# A minibinder for a NOT3-like protein

The target was the general negative regulator of transcription subunit 3 like protein from leotiomyceta.

Target sequence: MAARKLQQEVEKCFKKVAEGVAEFEAIYEKIEQSNNLSQKEKLEDNLKREIKKLQRMRDQIKTWAASNDIKDKGPLLEHRKLIETVRHTHNDTFIPTPAQQDGPPFGVCVLLPCPLTNTKKK

Starting binder: PTLRELYEWVKRELEGADEDNYDLYDFLYVMYYHLKYGVEYGRFDFEDVKRKIRLFRRWMREDPVSEETKREQIEVIDRVERALERIFGQ

Every structure and every effect on binding described here came from computational prediction, and none was measured.

## The binder's acidic loop and helix 3

In the first step, following D20->Q and G38->R, the binder was predicted to bind about as strongly as before. Its loop residue D20 had formed salt bridges with target R58 and K62 while lying close to target D59. Glutamine only grazed K62, so lost attraction may have been offset by relief from repulsion. Binder position 38, in helix 2, made no lasting contact either way. The starting design remained the template, the best design so far.

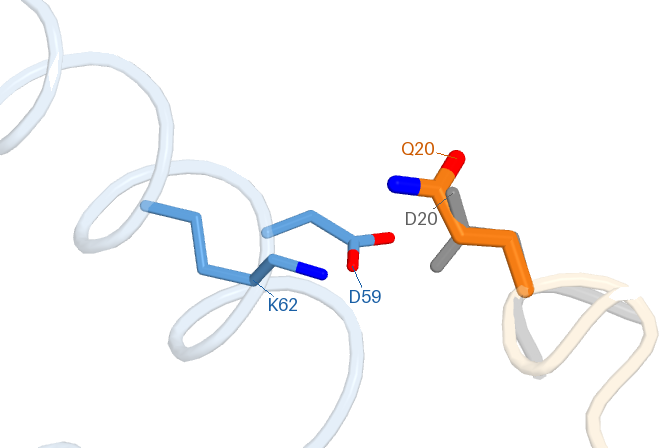
D20->Q near target D59 and K62, with the old side chain gray, the new one orange and target residues blue. Each close-up shows one of several predicted models, with close polar atoms joined by dashes; only those that persist from model to model count as bonds in the text.

Once W59->H was made in helix 3, binding was expected to decrease. The tryptophan had rested against target K48 and F94 and hydrogen-bonded to target D45. Histidine kept that bond and lay against target D45, K48, R49 and K52, but lost F94 as the pose shifted. The smaller, more polar ring probably could not replace the indole's broad hydrophobic face, and the template was kept.

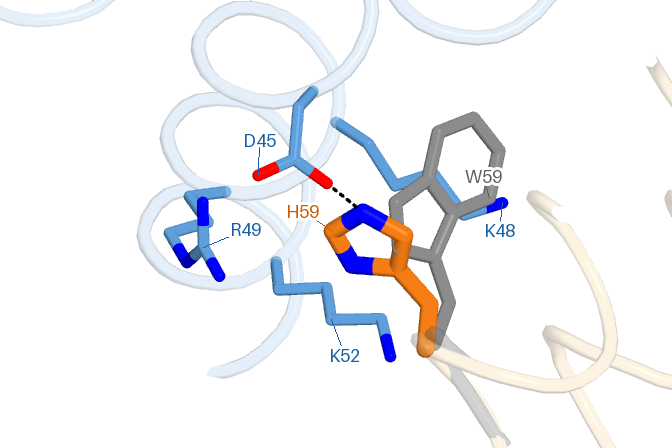
W59->H among target D45, K48, R49 and K52.

The next step paired D45->M with R58->E, and predicted affinity weakened. Binder R58, in helix 3, had formed a salt bridge with target D45, whereas glutamate, carrying the same charge as that partner, found no stable contact. The loop methionine newly reached target P105. The charge reversal seemed the likelier cause, though the replacements were not separated, and both were dropped.

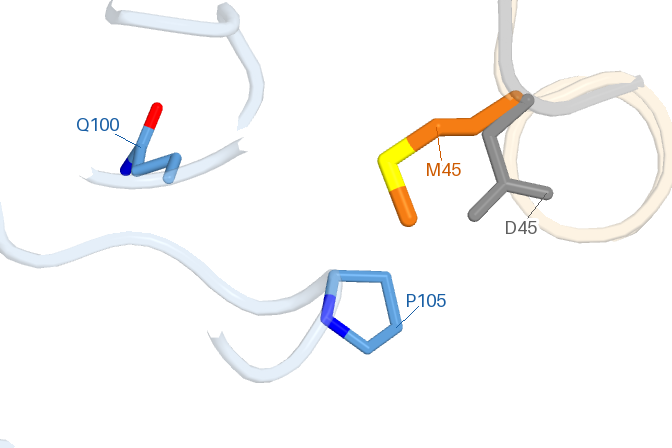
D45->M in the binder, with target Q100 and P105.

The thing to know about G42->D with L55->I was that it left the modelled interaction about the same. Binder position 42, in a loop, stayed free of steady contacts. In helix 3, L55 had only brushed target E44 and F94, and isoleucine settled against F94. That closer fit brought no net gain in this pair, so the template stood.

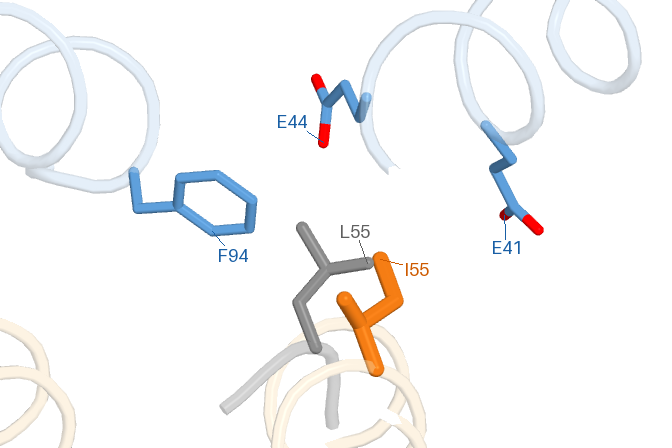
L55->I beside target E41, E44 and F94.

For the binder carrying D45->S and E62->Y, predicted association was on par with the template. Binder position 45 held no steady contact with either side chain. In helix 3, E62 had just skimmed target R49, and tyrosine just skimmed target D45. Both positions appeared peripheral, and neither replacement was kept.

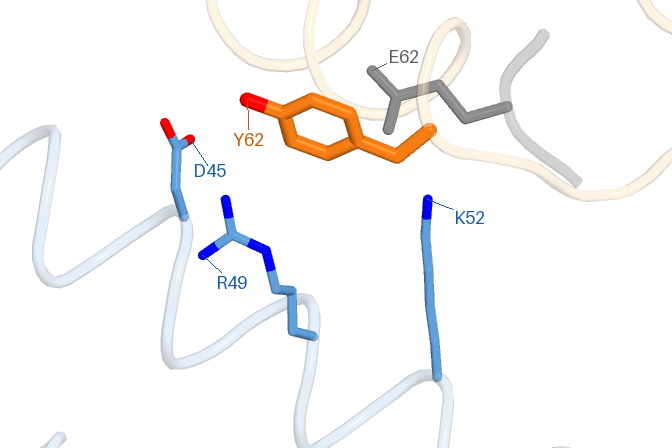
E62->Y near target D45, R49 and K52.

## Helix 2 and the neighboring helices

Introducing Y22->F and D23->K in helix 2 lowered predicted binding sharply, and the variant could not be placed on the target with confidence. Binder Y22 had lain against target Q55 and D59, hydrogen-bonding to the backbone of Q55 and to D59. Binder D23 had formed salt bridges with target K48 and K52. Phenylalanine lacked the hydroxyl, and lysine would have brought positive charge to a positive patch. Either could have done the damage, and both were discarded.

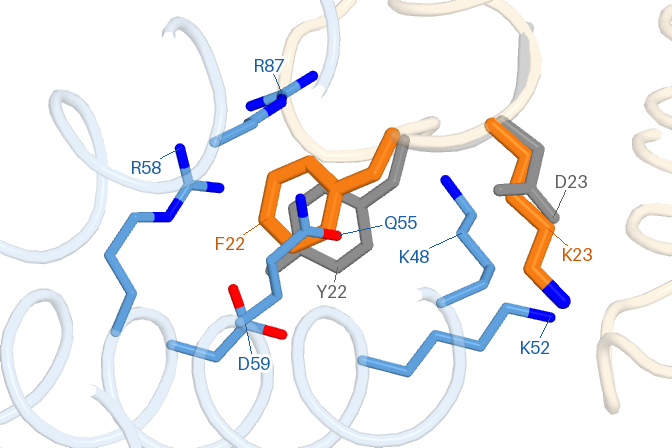
Y22->F and D23->K laid onto the earlier pose, with target K48, K52, Q55, R58, D59 and R87.

Following W59->M, the binder was predicted to bind more weakly. Methionine still leaned on target K48, but the packing with target F94 and the hydrogen bonds to target D45 and K52 were gone. As the pose shifted, binder E19 also lost its links to target R58 and R87. Taken with the histidine result, this suggested that the site needed a large ring as well as hydrophobicity. The tryptophan stayed.

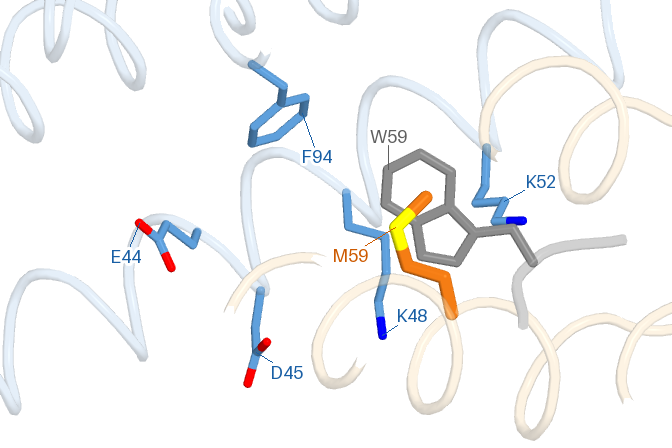
W59->M with target E44, D45, K48, K52 and F94.

With D78->N and E81->L in helix 4, binding was expected to increase, and this variant became the template. Neither position touched the target steadily, before or after. The pose shifted, bringing binder W59 against target H90 and breaking the salt bridges from binder E19 to target R58 and from binder D26 to target K48. The H90 contact had also appeared in steps that gained nothing, so the contacts did not explain the improvement.

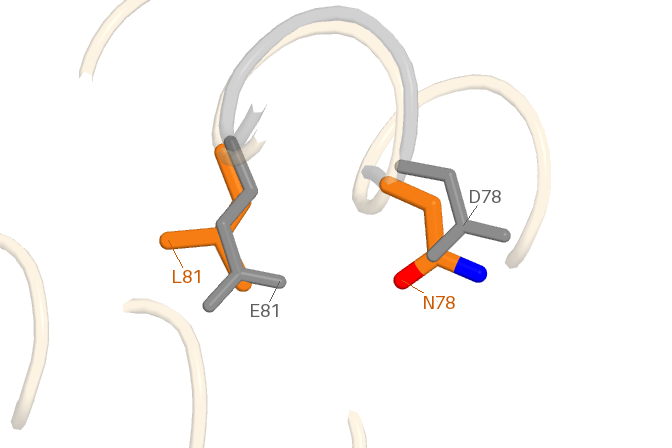
D78->N and E81->L, with no target residue close enough to draw.

## Helix 3 and the far end of helix 2

The replacement E62->Q left predicted affinity essentially as it was. In the new template, binder E62 made only glancing contact with target K52, and glutamine did likewise. As with the earlier tyrosine, removing this charge seemed to matter little, and the template did not change.

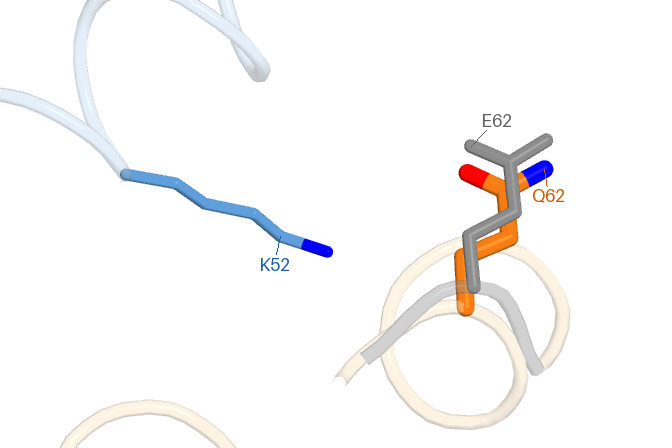
E62->Q near target K52.

The main point about L55->M was that it strengthened the modelled interaction. The leucine had scarcely reached target D45 and F94, while methionine packed against target E44 and F94. Isoleucine had also met F94 without a gain, although in a pair and on the earlier template. The benefit therefore probably came from a longer, flexible chain that could span to E44 as well. M55 was carried forward.

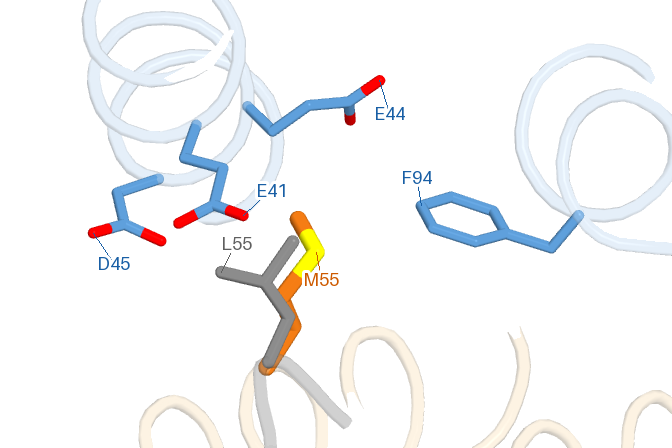
L55->M among target E41, E44, D45 and F94.

With Y37->F and K52->E together, predicted association was heavily disfavored, and no reliable binding pose emerged. Binder Y37, in helix 2, had rested on target P96. Binder K52, in helix 3, had lain against target F94 and hydrogen-bonded to its backbone. Phenylalanine retained a ring, whereas glutamate could not donate a side-chain hydrogen bond to a backbone carbonyl. That made K52->E the stronger suspect, though it was never tested alone. Neither was kept.

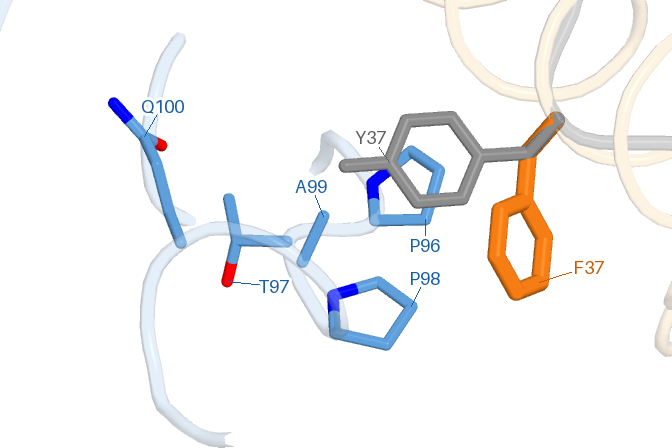
Y37->F laid onto the earlier pose, with target P96, T97, P98, A99 and Q100.

Introducing Y41->E left predicted binding intact. Neither the tyrosine nor the glutamate at this end of binder helix 2 held a steady target contact, which plausibly explained why so large a chemical change went unnoticed. The template stayed as it was.

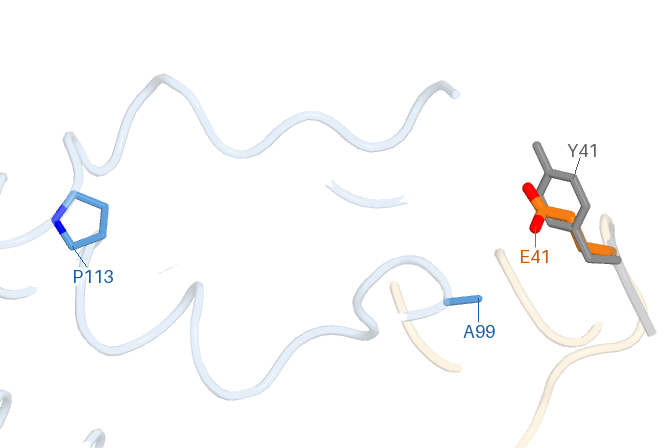
Y41->E near target A99 and P113.

Following Y37->D and R58->L, the binder was predicted to bind far more weakly. Aspartate still touched target P96, but without an aromatic face to lay against the proline. Leucine at binder position 58 lost the salt bridge to target D45 and made no lasting contact in its place. The pose shifted, both losses may have contributed, and the pair was rejected.

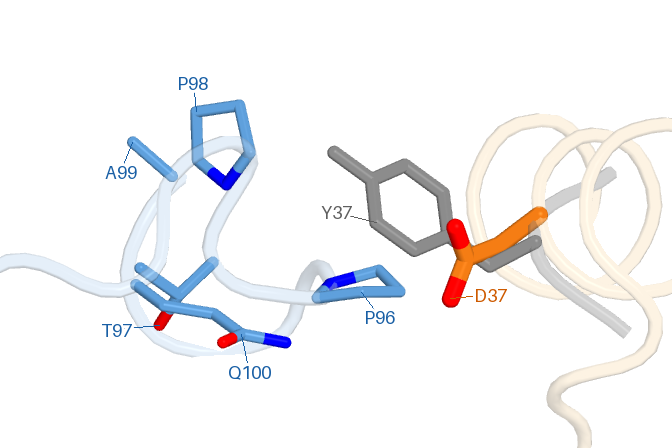
Y37->D beside target P96, T97, P98, A99 and Q100.

Once R51->M was made in helix 3, binding was expected to stay level. Binder R51 had packed against target L37 and E41 and formed a salt bridge with the latter, and methionine kept none of this. That ion pair was apparently dispensable, perhaps because water competed well for both charges. With nothing gained, the template kept its arginine.

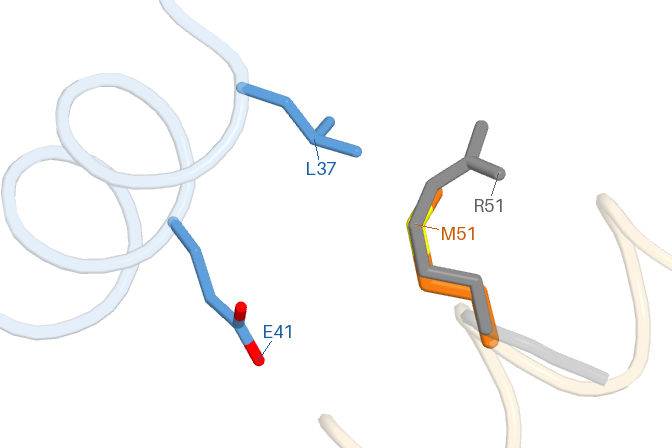
R51->M near target L37 and E41.

## Aromatic residues and the target's loop

The combination of Y22->L and W59->N greatly weakened predicted affinity and left the binding pose uncertain. In the template, binder Y22 lay against target Q55. Binder W59 packed with target E44, K48, H90 and F94, and hydrogen-bonded to target D45 and, through the backbone, to target K52. Asparagine was probably too small to cover that site, consistent with the other W59 variants, although the leucine's share was unknown. Both were set aside.

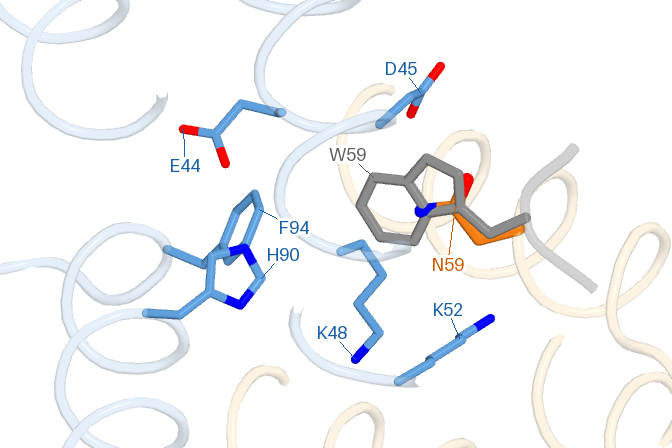
W59->N with target E44, D45, K48, K52, H90 and F94.

What mattered about Y41->W with R58->L was that it severely weakened the modelled interaction. Binder position 41 again had no steady contact, while binder position 58 again lost its salt bridge to target D45, and the pose moved. Since position 41 had tolerated glutamate and every variant lacking binder R58 fared worse, the arginine was the likelier cause, though a bulky tryptophan could have had its own cost. The template was retained.

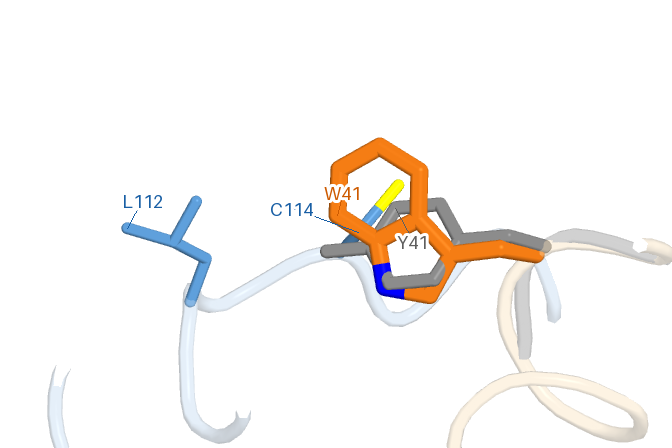
Y41->W near target L112 and C114.

For the binder carrying E19->D and Y29->R, predicted association was strongly disfavored. Loop position 19 kept its backbone hydrogen bond to target R87. In helix 2, Y29 had packed against target N91 and I95; arginine kept N91 and bonded to the backbone of target F94, but lost I95. In the shifted pose, binder D23 lost its salt bridge to target K48, and binder D26 its polar links to target R87 and N91. The arginine may have unsettled this network, but its effect was not isolated. Neither replacement went forward.

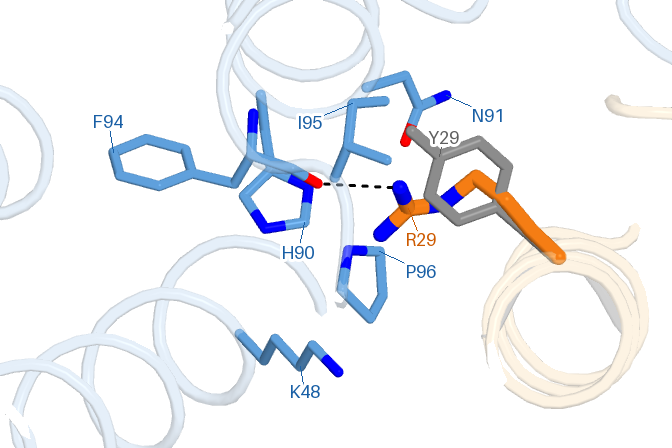
Y29->R among target K48, H90, N91, F94, I95 and P96.

Introducing H34->N and R86->E raised predicted binding, and the variant became the template. In helix 2, asparagine did what histidine had done, hydrogen-bonding to the backbone of target F94 and packing against target P96. Binder position 86, in helix 4, had no steady contact before or after. The pose shifted, but the contacts showed no reason for the gain, and neither replacement could be credited alone.

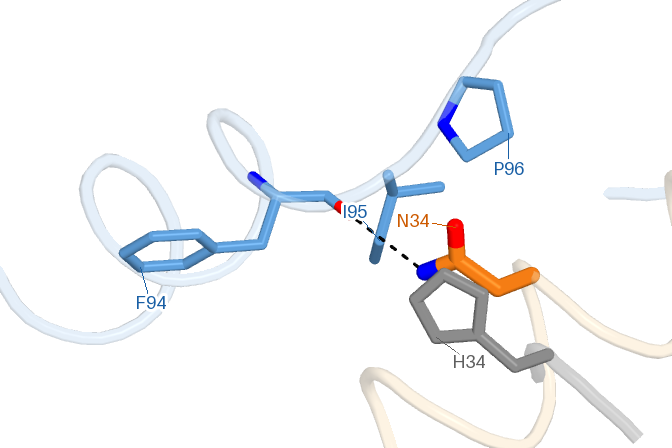
H34->N beside target F94, I95 and P96.

## The whole interface

The best design carried H34->N, L55->M, D78->N, E81->L and R86->E. It was predicted to bind far better than the starting design, with a confidently modelled interface.

Final binder: PTLRELYEWVKRELEGADEDNYDLYDFLYVMYYNLKYGVEYGRFDFEDVKRKIRMFRRWMREDPVSEETKREQIEVINRVLRALEEIFGQ

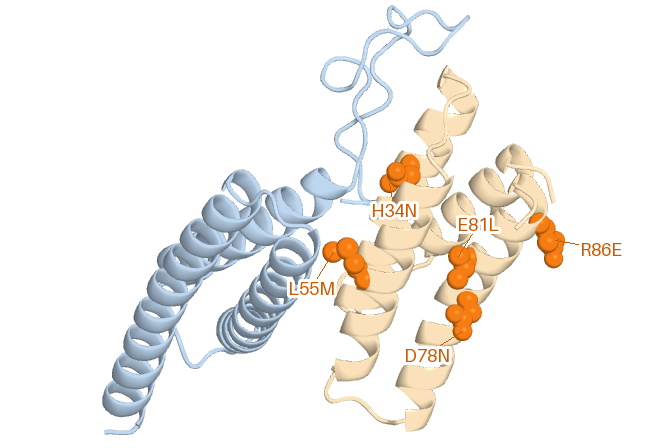
The final complex, with the target pale blue, the binder pale orange and the side chains that differ from the start as orange spheres.

The predictions favored close packing around target F94. Binder W59 was the best-supported anchor, apparently needing its large aromatic ring, and M55 was the only replacement that helped on its own. Binder V30 and F56 also packed there, while binder N34 and K52 hydrogen-bonded to the F94 backbone. Binder Y29, Y33, Y37 and Y41 lay along target I95, P96 and P98, though position 41 tolerated glutamate.

Around that core, the predictions favored complementary charges: acids at binder positions 23 and 26 facing target K48, K52 and R87, and arginine at binder position 58 facing target D45. Binder Y22 offered a ring and a hydroxyl to the site around target Q55 and D59. The evidence for these came from paired replacements or modelled contacts, so it was less direct. Binder positions 20, 51 and 62 appeared forgiving despite their charged partners.

On these predictions, the changes to avoid were shrinking binder W59, removing binder R58 and, more tentatively, reversing the charge of binder D23 or K52, or replacing binder Y22, Y29 or Y37.